Researcher: The target is the S1 motif domain of NusA, a transcription termination and antitermination protein from Thermus thermophilus. The site spans several strands and neighbouring loops, and the binder is an antibody Fv, numbered sequentially along each chain.

Target: GQVLTGVVTRVDNRGNVFVELGRGEAYLPRSEQIPTEKYHPGQRIKVYLKKVDKSAKGPSLLVSR

Starting design: VH: QVQLVQSGAEVKKPGSSVKVSCKASGGTSSNDAVSWVRQAPGQGLEWMGWIFLVVGKTNYAQKFQGRVIITADESSNTAYMELNSLKSEDTAVYYCAKIAFFPYDSGGYGFVAALDIWGQGTMVTVSS VL: DIVLTQTPLSLPVSLGDQASISCRSSQSLLDSDGLGAIHWYLQKPGQSPKLLIYKDSDRFSGVPDRFSGSGSGTDFTLKISRVEAEDLGVYFCSQTDEDFRSTFGAGTKLELK

Predicted structure:
């Protein structure tokens, strides 16, 4: 776990957020988000690098601040 | 206000490549994402691909996959579009355009994208 | 892949006329993830396209209120209540999907009779 800065590249219709970290794309599911925060494409955000079980939500996932 | 200034017109032979630049200037904020759209003489608009400048993430139209390379230099707010293996049917005006993201629904999630600021266009002529 | 069909391809008018341009999508844009909006652009002779209407009906900054967009599902319309000389040119409808990939209609040329 470390804190990284990335850029939001997509928000899907369920509110899941995709974040580009430069060396890879991270997935920020709604369950790992701060409920009151809104995210938009182009936004720079700090995320905490986590690993989430692929059987549950797909690839490695990050928690934003 | 952001302005997009493109490189000048080019004349190319079939089989060669062209690289068109698109520099954002005049605003106080970074140009976050850029789309490339071309228009053959007398024809409509054809989307080629986009790039998020800061991270270099791209997405290409299937028609151009393997021939187009879109890159950026974030420090100079400049995007580039390179089209390889040129054919006469690639003769067109090539536009860059800034992507604006609008919330789809104020109470929901997701965004729609529209092209709010366009460059002046770069004519690329491919002739034998 | 969504195909946008514009009609008519050419629309001759007199100044002061009302004009109406249709854009039909090959798939419904209702309930779709990121596929739910039509945008309209005007390209005047010798110029780059300019955004007029986004998200079906929202006028972009500086666009006169004689321009209005409407529609849902598969059928979308751009109306000009009173055509002025500065409105002449080619109108394109466009849509973007959830990955921000775009498609355009073929264009409608608004021209004087």
């Amino acid at each position: 776990g470390q804190v990284l800065t990335g850029v939001v590249t997509r928000v899907d219709n369920r509110g899941n957020v995709f974040v580009e970290l430069g060396r890879g794309e991270a997935y920020l599911p709604r369950s790992e988000q701060i409920p009151t925060e809104k995210y938009h494409p182009g936004q720079r955000i700090k995320v905490y690098l986590k690993k989430v079980d692929k059987s549950a939500k797909g690839p490695s996932l990050l928690v934003s601040r | 206000q952001v302005q997009l200034v493109q490189s000048g017109a080019e004349v190319k032979k079939p089989g060669s490549s062209v690289k068109v630049s698109c520099k954002a200037s005049g605003g106080t904020s970074s140009n976050d994402a850029v789309s490339w759209v071309r228009q053959a003489p007398g024809q409509g608009l054809e989307w080629m691909g986009w790039i998020f400048l800061v991270v270099g993430k791209t997405n290409y139209a299937q028609k151009f996959q393997g021939r187009v390379i879109i890159t950026a230099d974030e420090s100079s707010n400049t995007a580039y579009m390179e089209l390889n293996s040129l054919k006469s049917e690639d003769t067109a005006v090539y536009y860059c355009a800034k992507i604006a993201f609008f919330p789809y629904d104020s109470g929901g999630y997701g965004f729609v994208a529209a092209l709010d600021i366009w460059g002046q266009g770069t004519m690329v002529t491919v002739s034998s | 892949d969504i195909v946008l069909t514009q009609t008519p391809l050419s629309l001759p008018v007199s100044l002061g006329d009302q004009a109406s341009i249709s854009c039909r999508s090959s798939q419904s844009l209702l309930d779709s993830d990121g596929l739910g909006a039509i945008h309209w652009y005007l390209q005047k002779p010798g110029q780059s396209p300019k955004l007029l209407i986004y998200k079906d009906s929202d006028r972009f900054s500086g666009v006169p209120d004689r321009f209005s967009g409407s529609g849902s599902g598969t059928d979308f319309t751009l109306k000009i209540s009173r055509v002025e000389a500065e409105d002449l040119g080619v109108y394109f409808c466009s849509q973007t999907d959830e990955d921000f990939r775009s498609t355009f209609g073929a264009g409608t040329k608004l021209e004087l009779k």

Modeller: Every structure and binding effect here is computed, and none is measured. The starting design has no reliable placement on the target.

Researcher: What does light-chain Asp99 to Val, in CDR-L3, do?

Modeller: It gives a large predicted gain and becomes the working design. The antibody now docks, with Val99 against the target's Arg10. Arginine has a hydrocarbon stem beneath its charged tip, which may suit a nonpolar neighbour.

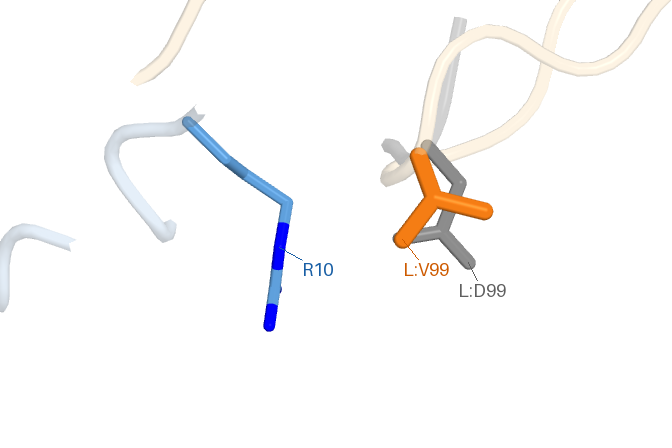
Light-chain Asp99 to Val beside Arg10, with the old side chain gray, the new one orange and target residues blue. Here and below, any dashes link polar atoms that lie close in one sampled model; the text follows the consensus of the predictions, so the two can differ.

Researcher: What about heavy-chain Ser30 to Ile, Asn31 to Lys and Phe52 to Tyr, with light-chain Asp33 to Val?

Modeller: That variant is far less likely to bind, by the model, and has no dependable pose. Heavy-chain Ser30 and Asn31 only graze the target, but Phe52 rests on its Thr9, Pro41 and Gly42. Light-chain Asp33, though near the like-charged Asp12, hydrogen-bonds to Asn13 and forms a salt bridge with Arg14. Valine cannot supply that charge, but no mutation can be singled out.

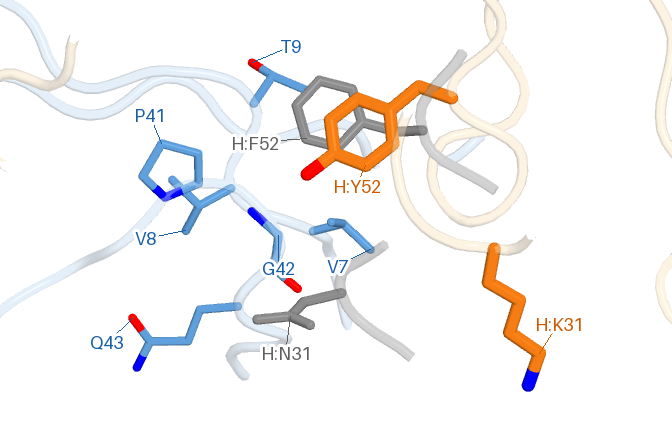
Heavy-chain Phe52 to Tyr and Asn31 to Lys, near target Thr9, Pro41 and Gly42.

Researcher: And heavy-chain Phe111 to Trp, in CDR-H3?

Modeller: Predicted binding is reduced. Both rings lie against the target's Val11, His40 and Pro41, and tryptophan hydrogen-bonds to the backbone of Tyr39, where phenylalanine only packs. However, heavy-chain Phe52 loses Pro41, heavy-chain Tyr109 loses Asn13, and light-chain Leu35 loses Asp12. The larger ring may shift the fit in this design.

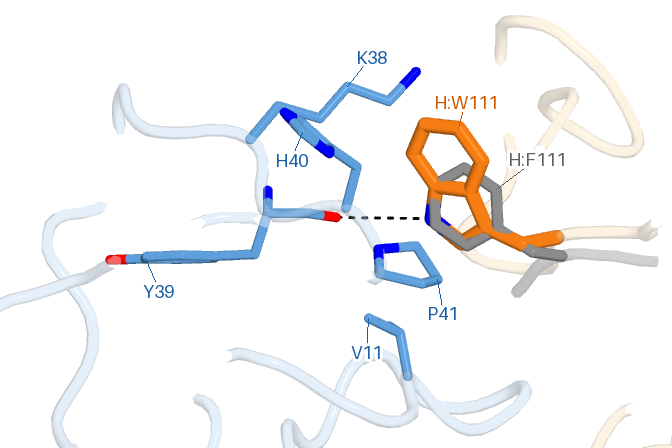
Heavy-chain Phe111 to Trp among target Val11, Lys38, Tyr39, His40 and Pro41.

Researcher: How does heavy-chain Val55 to Ala, in CDR-H2, fare?

Modeller: Predicted binding is essentially unchanged, so valine stays. Either residue packs against the target's Val7 and Glu20, suggesting that valine's extra carbons add little.

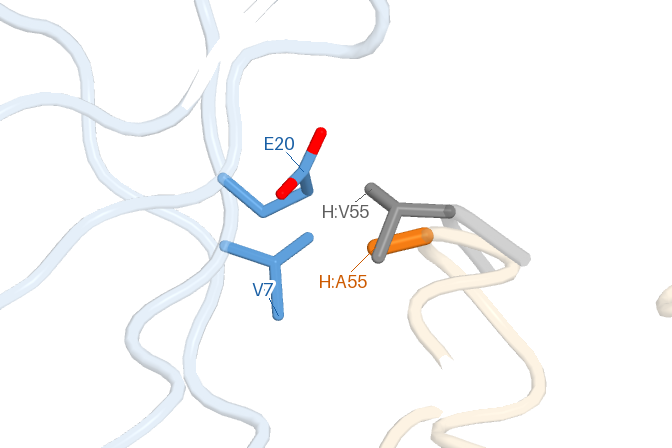
Heavy-chain Val55 to Ala beside target Val7 and Glu20.

Researcher: Take heavy-chain Asn31 to Arg and Tyr109 to Phe, plus light-chain Asp33 to Glu and Phe100 to Arg.

Modeller: That is a large predicted loss, leaving the docking uncertain. Heavy-chain Tyr109 lies along the target's Asn13, Arg14 and Gly15 and hydrogen-bonds to Arg30, and phenylalanine lacks its hydroxyl. The new arginines also bring positive charge toward an arginine-rich site. Either could contribute, as could the longer acid at light-chain 33.

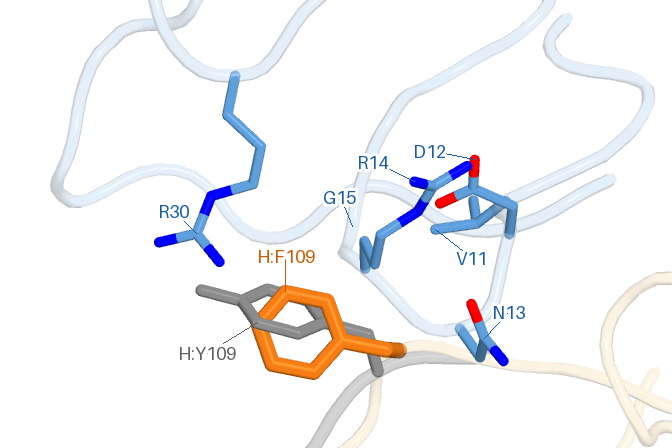
Heavy-chain Tyr109 to Phe near target Asn13, Arg14, Gly15 and Arg30.

Researcher: What follows from heavy-chain Ser30 to Tyr and Val54 to Ser, with light-chain Glu98 to Asp and Val99 to His?

Modeller: The variant is superior by the score and becomes the working design. Light-chain His99 keeps the packing on the target's Arg10 and adds a hydrogen bond, while Asp98 brushes Arg10 as glutamate does. Heavy-chain Tyr30 has no lasting contact, and Ser54 only skims Val7, where valine packs. Histidine is a plausible contributor, but its effect is not isolated.

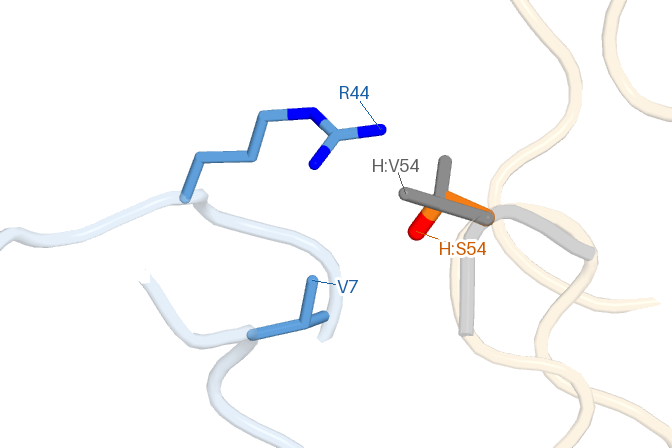
Heavy-chain Val54 to Ser near target Val7 and Arg44.

Researcher: Consider heavy-chain Val55 to Lys with light-chain Asp33 to His, Leu35 to Tyr and Asp98 to Glu.

Modeller: Together they are predicted to diminish binding sharply, and no trustworthy pose emerges. Larger side chains replace heavy-chain Val55, against the target's Val7 and Glu20, and light-chain Leu35, against Asp12 and Asn13. Light-chain Asp33, hydrogen-bonded to Asn13, also gives way to a ring. Crowding is one possible cause.

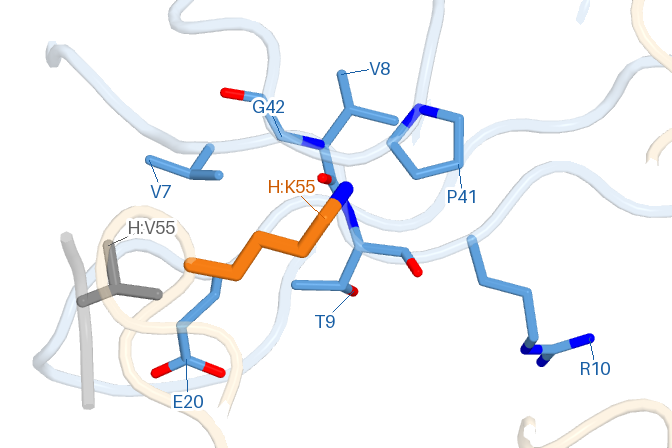
Heavy-chain Val55 to Lys, overlaid on the earlier design's pose, near target Val7, Thr9 and Glu20.

Researcher: What of light-chain Asp33 to Asn alone, in CDR-L1?

Modeller: It is inferior by the score. Asparagine keeps the bond from its own backbone to the target's Asn13, but the hydrogen bond to Asn13's backbone gives way to simple packing. Since the shapes are similar, the charged carboxylate seems to matter.

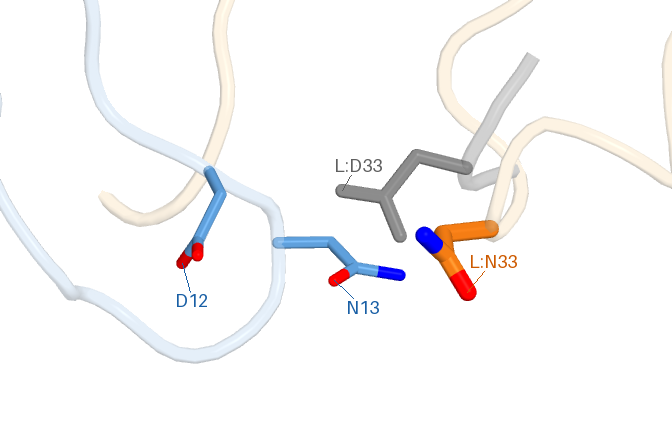
Light-chain Asp33 to Asn beside target Asp12 and Asn13.

Researcher: And heavy-chain Gly110 to Asp with light-chain Asp33 to Leu?

Modeller: Predicted binding is greatly reduced, with no settled placement. Heavy-chain Gly110 sits just off the target's Val11 and Asp12, so aspartate may add both crowding and repulsion. Leucine's side chain, meanwhile, cannot hydrogen-bond to Asn13. Either change could be responsible.

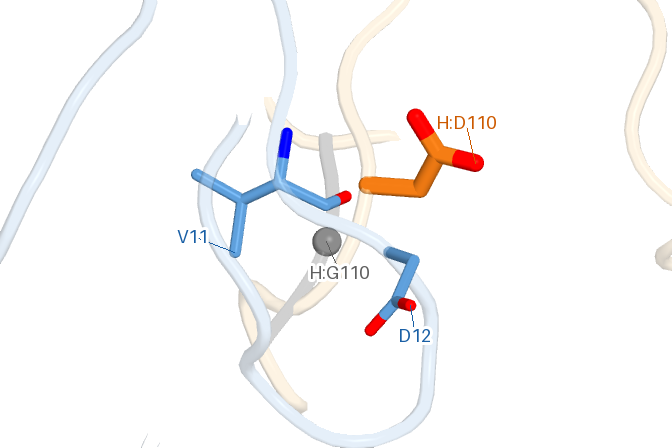
Heavy-chain Gly110 to Asp near target Val11 and Asp12.

Researcher: How about heavy-chain Ser54 to Trp, Tyr109 to Val and Phe111 to Tyr, with light-chain Asp33 to Gln?

Modeller: The model makes this much less likely to bind and cannot place it reliably. Valine lacks the ring and hydroxyl that heavy-chain Tyr109 offers the target's Arg30. The variant also removes light-chain Asp33's charge, adds bulk near Val7 and adds a hydroxyl to the ring facing Val11. These effects cannot be separated.

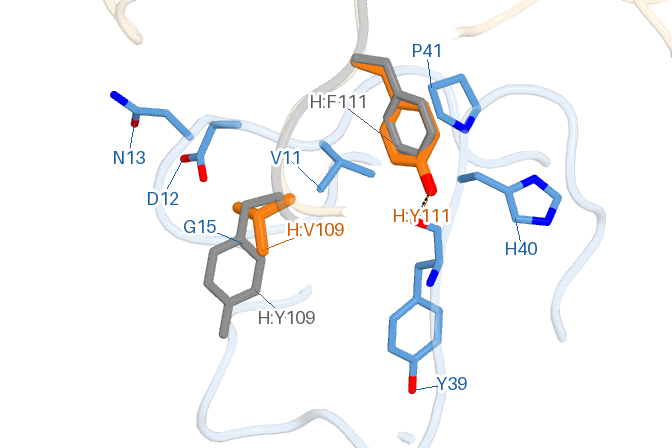
Heavy-chain Tyr109 to Val and Phe111 to Tyr, near target Val11, Asn13, Gly15 and Tyr39.

Researcher: What happens with heavy-chain Phe111 to Trp and light-chain Phe100 to Tyr?

Modeller: The pair is predicted to boost binding and joins the working design. Heavy-chain Trp111 again bonds to the target's Tyr39 backbone and now reaches Lys38 too. In CDR-L3, where Phe100 only grazes Thr9 and Pro41, Tyr100 packs against Arg10 and Pro41 and hydrogen-bonds to Val11's backbone. Tryptophan alone is a predicted loss in the earlier design, so its value may depend on this tyrosine or the intervening mutations.

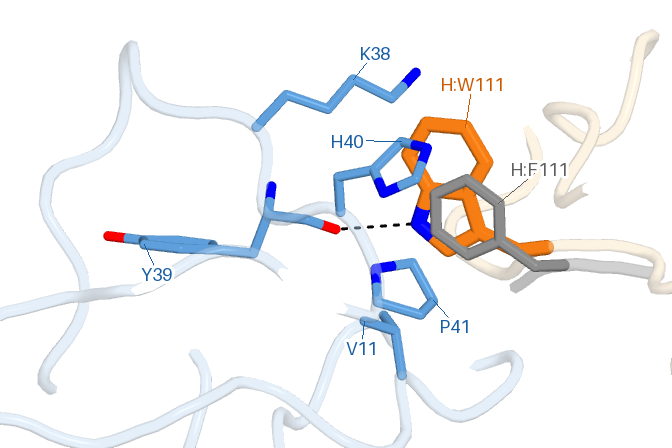
Heavy-chain Phe111 to Trp with target Val11, Lys38, Tyr39, His40 and Pro41.

Researcher: And heavy-chain Val55 to Ala together with Gly110 to Ser?

Modeller: That brings a predicted loss. Ala55 retains the target's Val7 and Glu20. Ser110 packs against Asn13, which glycine only brushes, but neighbouring Tyr109 loses its packing on Asn13, Arg14 and Gly15. Even a small side chain may displace that tyrosine.

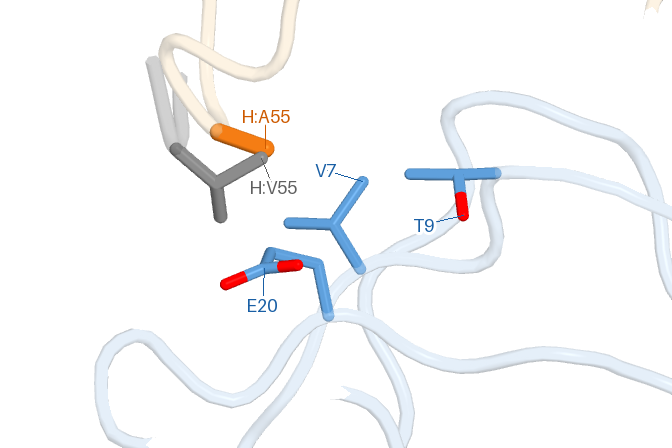
Heavy-chain Val55 to Ala near target Val7, Thr9 and Glu20.

Researcher: What does heavy-chain Val55 to Ala do by itself in this design?

Modeller: Predicted binding is about the same, and valine is retained. Alanine still meets the target's Val7 and Glu20, though heavy-chain Tyr109 loses Asn13. This points to Ser110 as the likely cause of the previous loss.

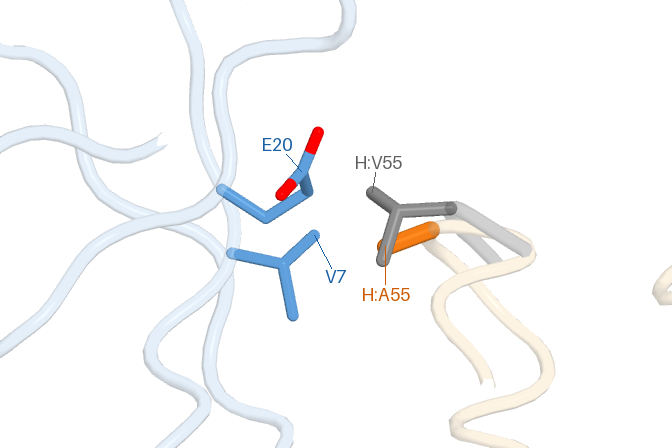
Heavy-chain Val55 to Ala against target Val7 and Glu20.

Researcher: What about light-chain Arg101 to Lys, in CDR-L3?

Modeller: It is less likely to bind, by the model. Neither residue touches the target steadily, but adjacent Tyr100 loses the target's Pro41 and switches its backbone partner from Val11 to Thr9. Arginine may help hold the loop in position.

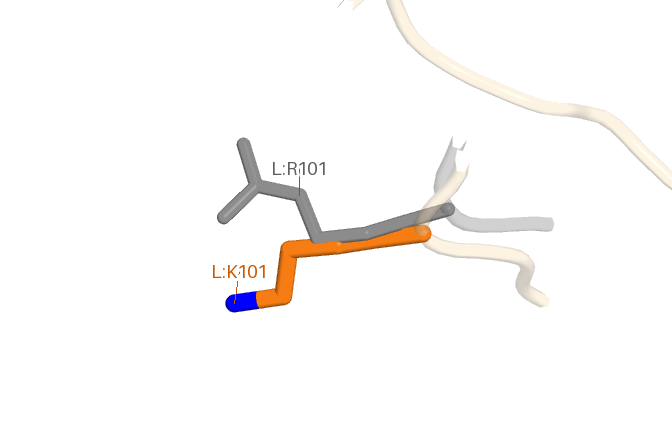
Light-chain Arg101 to Lys, with no target residue close enough to be drawn.

Researcher: Take heavy-chain Ser54 to Thr, Val55 to Leu and Phe101 to Tyr, with light-chain Tyr100 to Arg.

Modeller: This variant is far inferior by the score and lacks a credible pose. Arginine replaces the light-chain ring that packs on the target's Arg10 and bonds to Val11, perhaps creating repulsion. The heavy-chain mutations enlarge side chains facing Val7, Glu20, His40 and Pro41, so they may share the blame.

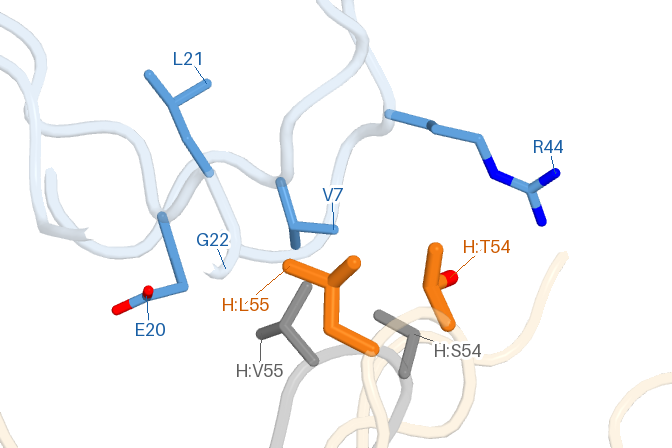
Heavy-chain Val55 to Leu and Ser54 to Thr, near target Val7, Glu20 and Arg44.

Researcher: And heavy-chain Ser54 to Pro, in CDR-H2?

Modeller: It causes a large predicted loss. Proline skims the target's Val7 and Arg44 just as serine does, while heavy-chain Phe101 loses His40. The contacts hardly explain so large a drop, though proline's rigid backbone may strain the loop.

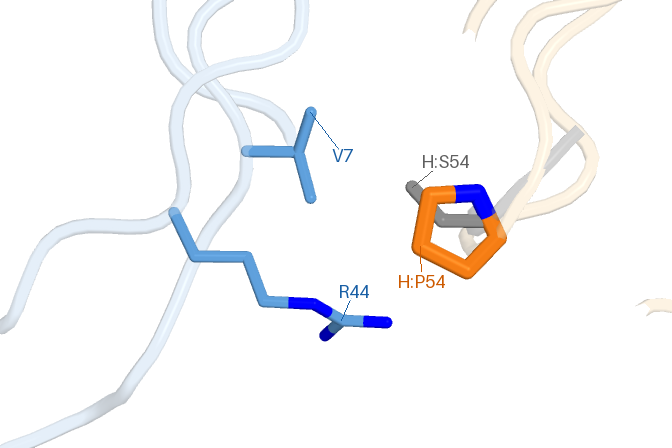
Heavy-chain Ser54 to Pro near target Val7 and Arg44.

Researcher: Which design is best overall?

Modeller: It carries heavy-chain Tyr30, Ser54 and Trp111 with light-chain Asp98, His99 and Tyr100. Its predicted binding is greatly improved over the start, with moderate confidence in the interface.

Final design: VH: QVQLVQSGAEVKKPGSSVKVSCKASGGTSYNDAVSWVRQAPGQGLEWMGWIFLSVGKTNYAQKFQGRVIITADESSNTAYMELNSLKSEDTAVYYCAKIAFFPYDSGGYGWVAALDIWGQGTMVTVSS VL: DIVLTQTPLSLPVSLGDQASISCRSSQSLLDSDGLGAIHWYLQKPGQSPKLLIYKDSDRFSGVPDRFSGSGSGTDFTLKISRVEAEDLGVYFCSQTDDHYRSTFGAGTKLELK

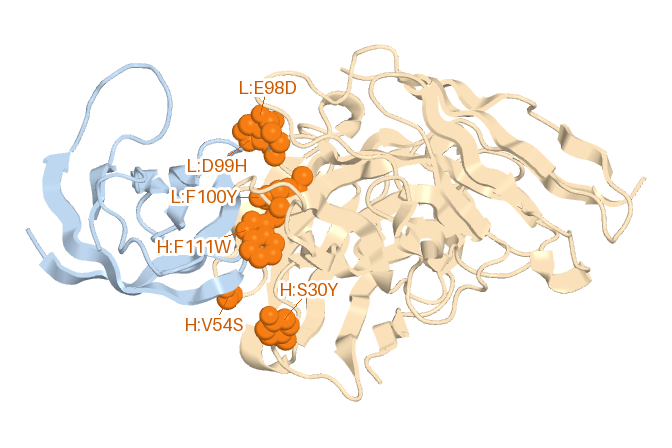
The whole final complex, with the target pale blue, the binder pale orange and side chains that differ from the start as orange spheres.

Researcher: What does this target want from a binder?

Modeller: The predictions favor aromatic side chains that both pack and hydrogen-bond: heavy-chain Tyr109 at the target's Arg30, and heavy-chain Trp111 with light-chain Tyr100 at the backbones of Tyr39 and Val11. Heavy-chain Phe52 and Phe101 cover Pro41, light-chain Leu35 meets Asn13, and Arg10 suits histidine or valine at light-chain 99 over aspartate.

Heavy-chain 55 is well served by a small nonpolar residue. Complementary charges complete the interface, with heavy-chain Lys57 pairing with Glu20 and Glu25, and framework Glu74 with Arg44, though neither is varied here.

The predictions also favor keeping light-chain Asp33, light-chain Arg101 and heavy-chain Gly110, and avoiding proline at heavy-chain 54. Arginine at light-chain 100 looks risky too, although that evidence comes only from combined mutations.